# Fitting a nanobody to a helical face of cytochrome c

The site on this cytochrome c, from an unclassified Flavobacteriaceae bacterium, posed a problem of mixed chemistry. Its helices presented methionine, leucine and valine right beside acidic and basic side chains. A binder had to cover the greasy parts without stranding the charges, which are costly to pull out of water.

Target sequence: MRFIFLIILLSTSSLAQQSSGDSYMRGQMLYVDFCVRCHLPDGTGETGLIPPLANADFLQDIQATVQSIKYGIHGPITVNGLIYNNTMAPMGLENDEIADVTNYILNSWGNSADVIVTEAYVREIKETK

Starting nanobody (VHH): QVQLQESGGGLVQAGGSLRLSCAASGYTFSIRSMGWYRQAPGKEREFVAAINRDGNTIYADSVKGRFTISRDNAKNTVYLQMNSLKPEDTAVYYCAALTRRDYSELYWGQGTQVTVSS

Here is the predicted structure of the unmutated complex.
Amino acid sequence: MRFIFLIILLSTSSLAQQSSGDSYMRGQMLYVDFCVRCHLPDGTGETGLIPPLANADFLQDIQATVQSIKYGIHGPITVNGLIYNNTMAPMGLENDEIADVTNYILNSWGNSADVIVTEAYVREIKETK
Amino acid sequence: QVQLQESGGGLVQAGGSLRLSCAASGYTFSIRSMGWYRQAPGKEREFVAAINRDGNTIYADSVKGRFTISRDNAKNTVYLQMNSLKPEDTAVYYCAALTRRDYSELYWGQGTQVTVSS
């Protein structure tokens, strides 16, 4: 029983690694389609107008990141010590697409995350006032 | 259930041009966006260009102004016109399609070799 479970874990680890790699590439295509016009291919945004995603401290809060994509966000927010007071409307992405684009963002341009965002996680995220 | 077939790769001298094509077949009504990635030996696959259903286009900085992506929706085909080619453009070029039925899925072509000699 334990040995079979360990073999299953190794299989799920390999599958999870492949799945996160697939999520990253799907996320990139979604980023290019929905995000890049504002945040740019290098995630730098526009200082004072469009917050950066590259090395962005805001992204350390994964829940807030997902909420921003799912429901939109309006200022004021602070990113890397600068205040941004604009509005990002929700893009109409589905929960699996939000997970994929979030995984891409969290692991691009100097960002890294220890977790993989899932569709189930995104589904449970609710809008805050 | 989407198949992608690239064509148009080959050997060209620096400064030359190539036109790549990628024809999609199968459940093509589910395609939302298509694009091109490339992979040089010993490097990770990198983004080149994408085009969405509405015809909006985005390019990697390294190719902007030299490459043009376009699509023919009637033929379910995307093209990559590559001008002013440089040796650093040498890679296998992969067509990619992002589809949506129940979930988003990413499909890849077999790849076509582009070699730019100096």

Residues are numbered sequentially along each chain, not by an antibody scheme. Every structure here, and every gain, loss or tie, was a computational estimate rather than a measurement.

In the starting model, the binder's framework residues Y37, R45, F47 and W108 lay against the target's M25, Q28, M29 and V32. CDR2 reached the target's V32, V36 and R37, while CDR3 ran from M25 and L30 to the acidic E94, D96 and E97. Each variant added one binder mutation to the current lead, initially this starting design.

## 1. S33Q

S33Q was predicted to render the binder far less potent than the starting design. The CDR1 serine had only grazed the target's M29, and with glutamine there was no reliable pose to inspect. The longer side chain may have lacked room against the helix. The mutation was dropped.

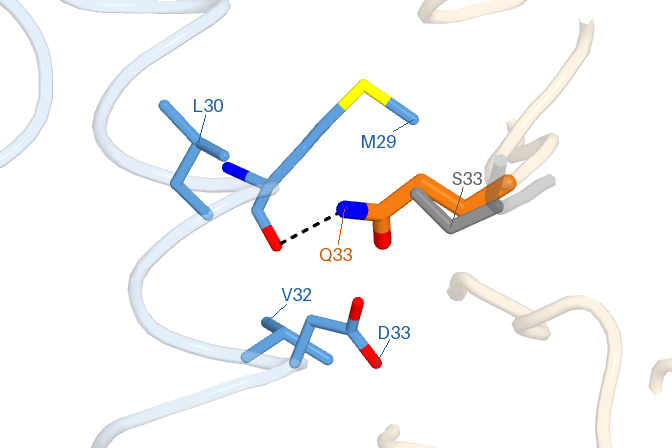
S33Q near target M29, L30, V32 and D33, with the old side chain in gray, the new one in orange and target residues in blue. Throughout, dashed lines are the polar contacts of just the one model drawn; the text counts only contacts that most of the models share.

## 2. R32I

The computed verdict on R32I was that it was inconsequential. In CDR1, arginine had brushed the target's F34, whereas isoleucine rested against the target's D33. A hydrocarbon offers a carboxylate little, so this plausibly traded one marginal contact for another. The lead did not change.

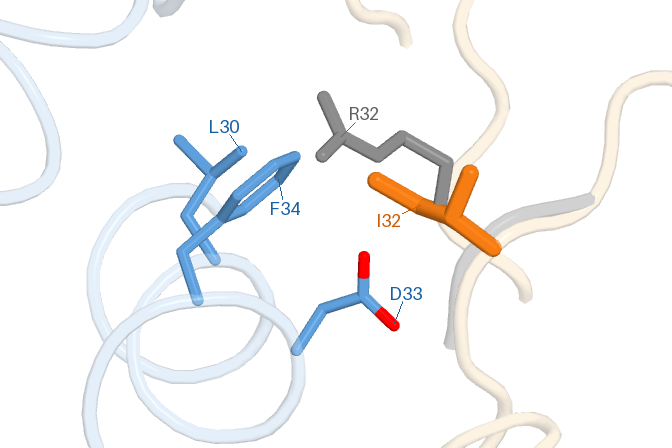
R32I beside target L30, D33 and F34, with the old binder laid onto the new pose.

## 3. L106Q

When L106Q was introduced, predicted binding weakened. Glutamine in this CDR3 position touched the target's M25 and R26 just as leucine had, and the binder's S33 even gained contact with target M29. The likely cost was chemical, since a polar amide suits methionine less well than leucine does. Leucine stayed.

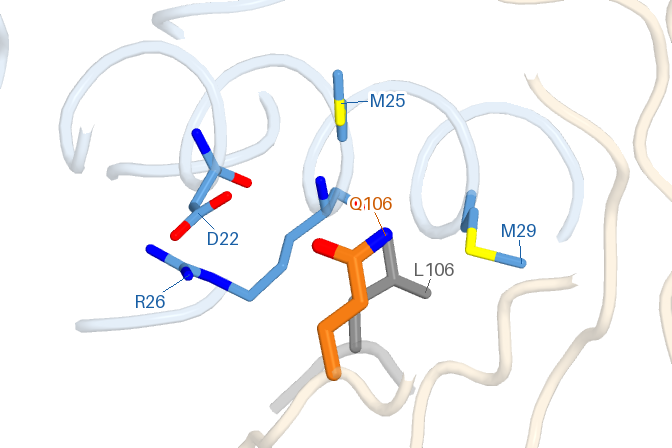
L106Q with target D22, M25, R26 and M29.

## 4. Y103F

Applied to the starting design, Y103F favored binding in the model. The CDR3 tyrosine had leaned on the target's D96, which phenylalanine hardly reached, and the binder's S33 settled against target M29. That S33 contact had also appeared with L106Q, so the contacts did not really explain the gain. Y103F became the current lead.

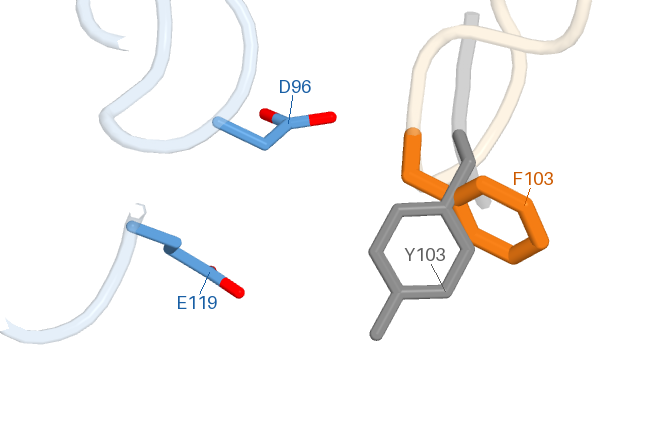
Y103F with target D96 and E119.

## 5. L106V

L106V was expected to make the binder much less potent than the current lead. Valine kept the target's R26 but exchanged M25 for M29, and the pose shifted. The binder's Y37 and A96 picked up contacts around target M29, while its S33 lost hold of that residue and its R32 lost a salt bridge to target D33.

Taken with L106Q, this suggested that the position needed leucine's reach as well as its nonpolar character. The variant was discarded.

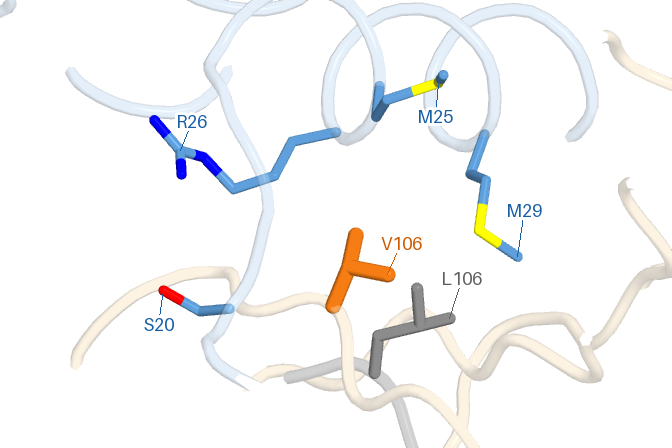
L106V among target S20, M25, R26 and M29.

## 6. I58V

I58V came out as detrimental in the prediction. The CDR2 isoleucine had touched the target's Y31, V32, V36 and P41, of which valine retained only V32 and P41. The binder's R100 also lost a salt bridge to target E94. One carbon fewer may have left this hydrophobic patch underfilled, and the mutation was not kept.

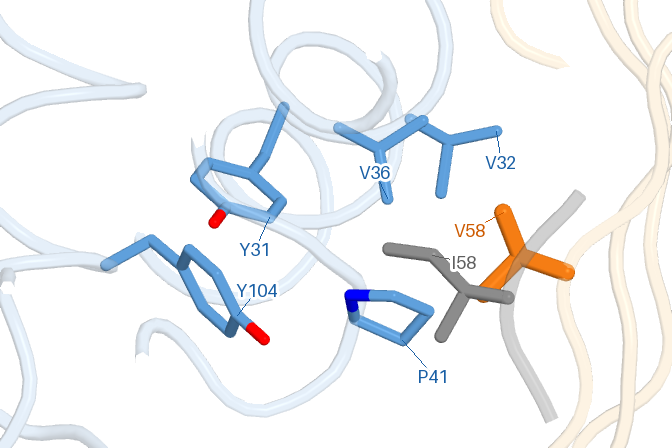
I58V with target Y31, V32, V36, P41 and Y104.

## 7. Y107I

With Y107I in the current lead, modelled binding was essentially unchanged. Neither side chain at this CDR3 position made lasting contact with the target. Elsewhere, the binder's A50 gained target M29 and V32, while its S33 lost packing on M29 and its R100 lost the bridge to E94. These shifts may have offset one another. The lead kept its tyrosine.

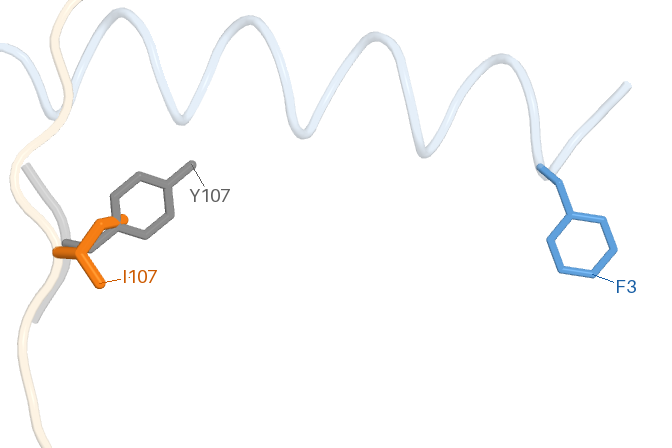
Y107I with target F3.

## 8. I58L

Applied to the current lead, I58L was predicted to favor binding. Leucine sat on the target's V32 and P41 and gave up Y31 and V36, just as valine had, so the contacts alone could not explain their opposite outcomes. Leucine keeps isoleucine's volume but branches farther from the backbone, which may have fitted the patch better. The lead became I58L/Y103F.

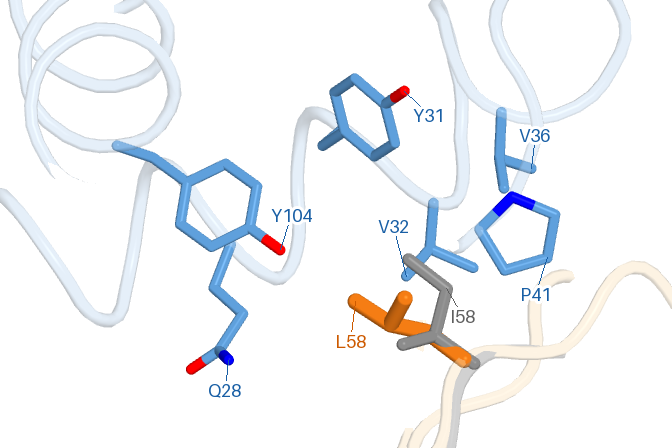
I58L with target Q28, Y31, V32, V36, P41 and Y104.

## 9. N52H

N52H left the binder far less potent, according to the model. The CDR2 asparagine had lain against the target's V32 and D33 and hydrogen-bonded to the V32 backbone. Histidine engaged only D33, through packing and a hydrogen bond, and the binder's S33 lost its packing and backbone hydrogen bond with target M29. The ring probably could not sit as close to the helix as the compact amide. Asparagine was retained.

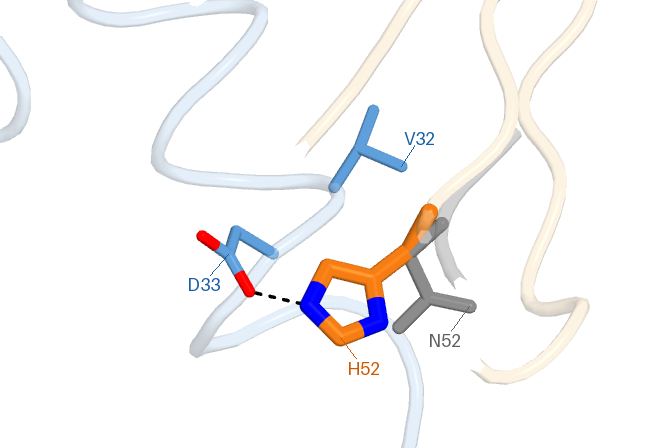
N52H beside target V32 and D33.

## 10. D54G

The computed verdict on D54G was unfavorable. The CDR2 aspartate had formed a salt bridge with the target's R37, and glycine made no stable contact in its place. The binder's S33 also slipped off target M29. Losing the charge pair was the simplest explanation, and the lead stood.

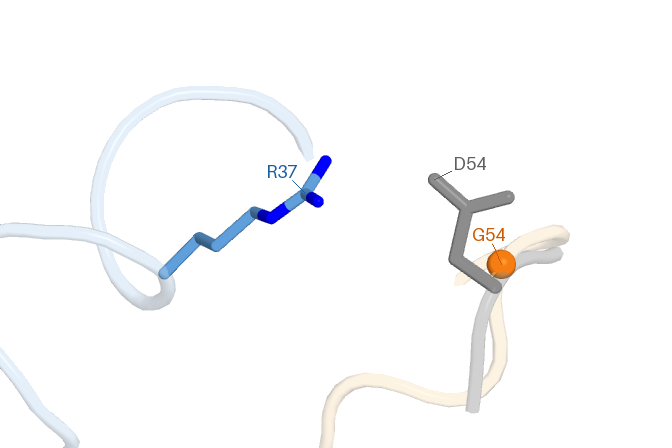
D54G with target R37.

## 11. S104K

When S104K was introduced, predicted binding fell sharply. The CDR3 serine had hydrogen-bonded to the target's E97 and, through its backbone, to D96. Lysine held neither, and the binder's R100 lost its salt bridge to target E97. A positive charge looks attractive beside acids, but this spot apparently depended on a short side chain placed precisely. Serine stayed.

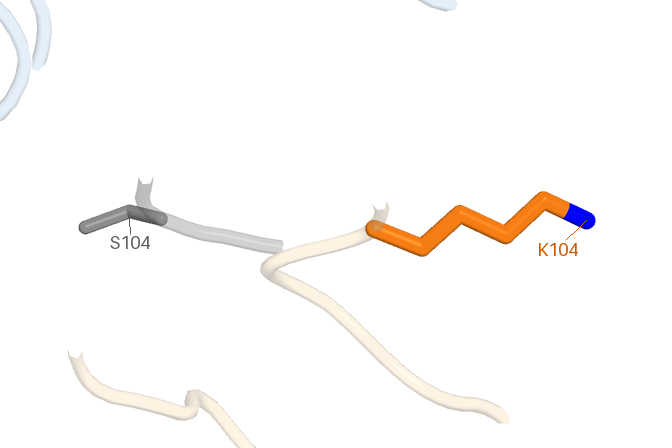
S104K with the old binder laid onto the new pose and no target residue close enough to draw.

## 12. S33R

Applied to the current lead, S33R strongly disfavored binding in the prediction. By this stage the serine was nestled against the target's M29 and hydrogen-bonded to its backbone. Arginine, like glutamine earlier, yielded no trustworthy pose. Together the two variants pointed to a space too tight for long side chains, and this one was dropped too.

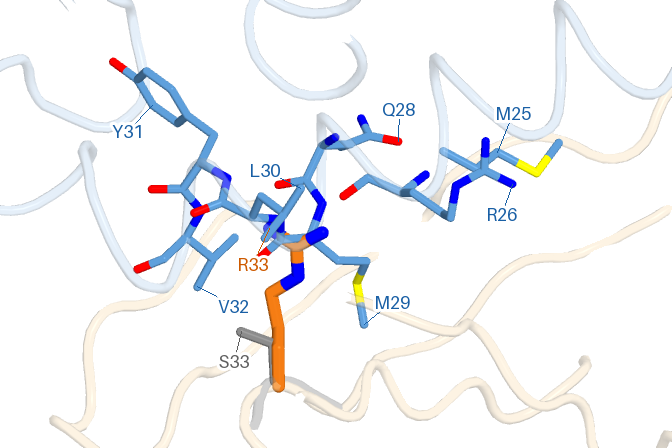
S33R laid onto the earlier design's pose, with target M25, R26 and Q28 through V32.

## 13. L58H

L58H was expected to render the binder much less potent. Histidine kept the target's V32 but traded P41 for V36. In the binder's framework, F47 moved from target Q28 to V32 and Y37 gained Q28 and M29, while S33 in CDR1 lost its grip on M29. A flat, polar ring seemed a poor substitute for leucine on this aliphatic patch, and the lead was unchanged.

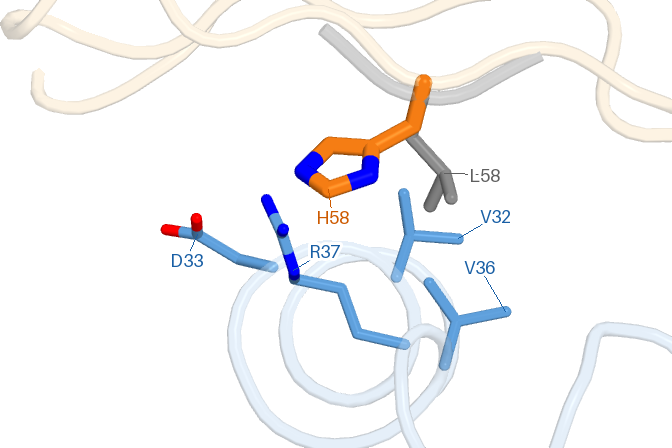
L58H with target V32, D33, V36 and R37, the old binder laid onto the new pose.

## 14. R100F

R100F was computed to be severely detrimental. The CDR3 arginine had lain along the target's E97 and formed a salt bridge with it, whereas phenylalanine found no lasting partner. The binder's S104 lost its backbone hydrogen bond to target D96, and its S33 lost packing on M29. As with S104K, the damage reached the other position, suggesting that the two residues supported each other. Arginine was kept.

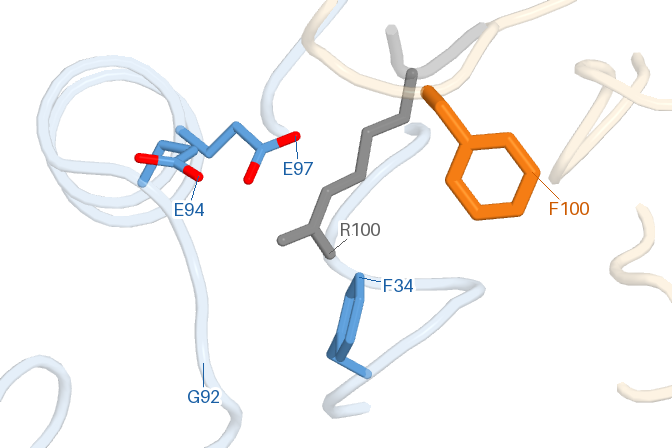
R100F with target F34, G92, E94 and E97.

## 15. D54V

With D54V introduced, predicted binding was greatly weakened. The salt bridge to the target's R37 vanished again, and valine made no steady contact. The contacts did not show why the drop was steeper than with glycine, though a beta-branched residue may have strained the CDR2 turn. Aspartate remained.

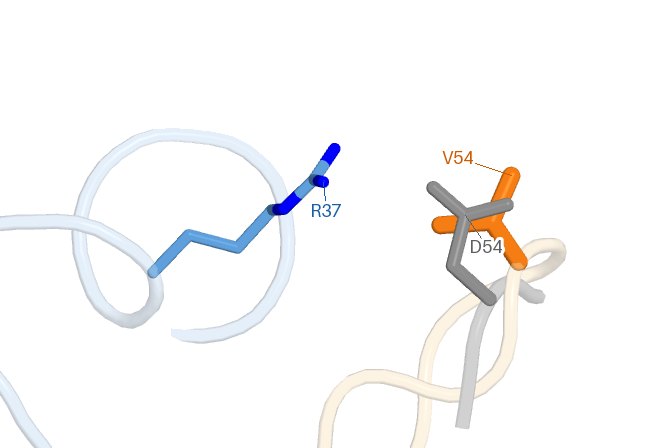
D54V with target R37.

## 16. R32G

Applied to the current lead, R32G favored binding in the model. Arginine had formed a salt bridge with the target's D33 and touched F34, while glycine merely grazed D33. The binder's neighboring S33, however, gained packing on target V32 and hydrogen bonds with D33 involving both backbones. The binder's L98 lost contact with target R26.

Since isoleucine had been neutral here, albeit in an earlier lead, removing the charge was probably not enough. Glycine's small size or flexibility may have let CDR1 settle closer to the helix. The lead became R32G/I58L/Y103F.

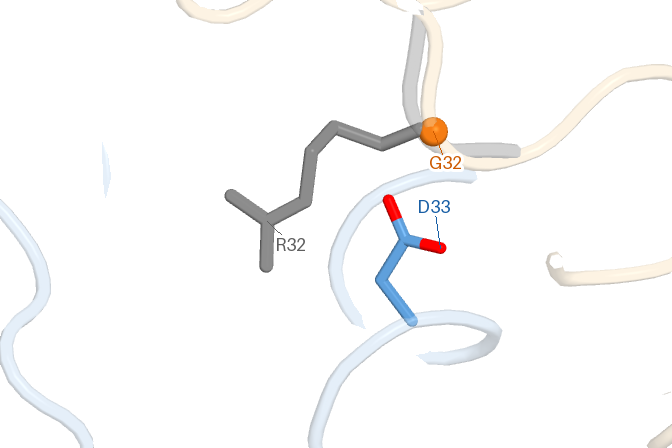
R32G beside target D33, with the old binder laid onto the new pose.

## 17. E105L

E105L was predicted to leave the binder about as potent as the current lead. Neither glutamate nor leucine at this CDR3 position engaged the target consistently, which probably explained why so large a chemical change mattered so little. It was not carried forward.

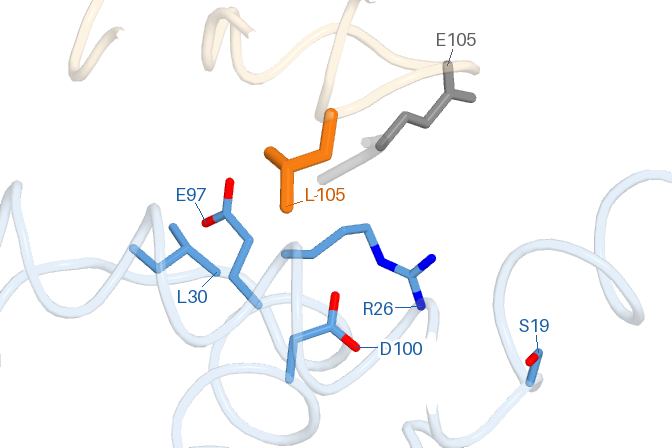
E105L with target S19, R26, L30, E97 and D100.

## 18. G35T

The computed verdict on G35T was strongly detrimental. Glycine at the end of CDR1 had scarcely touched the target's M29, and threonine pressed against it. The binder's R45, L58 and L98 gained contacts with target M25, Q28 and R26, respectively. However, its A50 lost M29 and its S33 lost hydrogen bonds to target D33. The added bulk probably took up room the methionine needed, and glycine stayed.

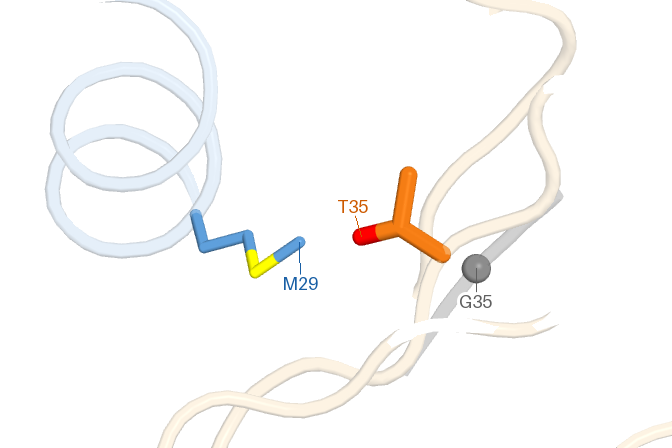
G35T with target M29.

## The final design

The best design overall was R32G/I58L/Y103F. It was predicted to bind far better than the starting nanobody, and its interface was modelled with confidence.

Final sequence: QVQLQESGGGLVQAGGSLRLSCAASGYTFSIGSMGWYRQAPGKEREFVAAINRDGNTLYADSVKGRFTISRDNAKNTVYLQMNSLKPEDTAVYYCAALTRRDFSELYWGQGTQVTVSS

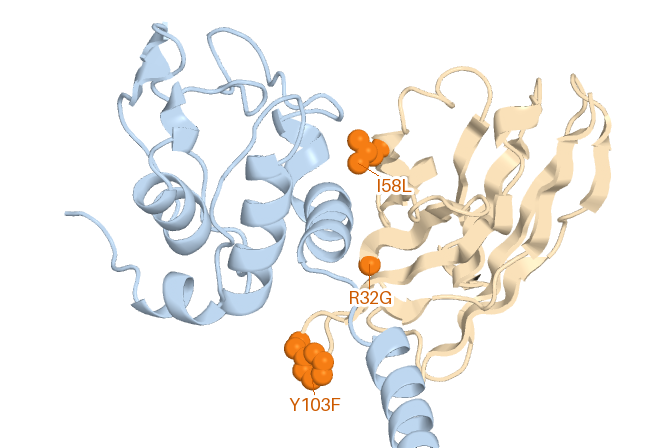
The whole final complex, with the target in pale blue, the binder in pale orange and side chains that differ from the start as orange spheres.

## What this target wanted from a binder

The predictions favored small residues facing the middle of the helix. The binder's S33 hydrogen-bonded to the target's M29 backbone and to D33, and its N52 to the V32 backbone. Glycine was preferred at binder positions 32 and 35. Enlarging positions 33, 35 or 52 carried a heavy predicted cost, even when it created a new contact.

On the greasy patches, the models preferred leucine, with binder L58 on target V32 and P41, and L106 on M25, R26 and M29. Shorter or more polar replacements fared worse at both. The binder's Y37, F47, A50, N56, L98 and W108 completed this face but were never varied.

At the charged edges, the predictions favored binder R100 and a short, hydrogen-bonding S104 against target E97. They also favored D54 near target R37, although that salt bridge was not among the final model's steady contacts. Phenylalanine beat tyrosine at binder position 103 for unclear reasons, while positions 105 and 107 each tolerated a swap.

The changes to avoid, on these predictions, were crowding the helix around target M29 and V32, shortening or adding polarity to the two leucines, and removing the partners of target R37 and E97.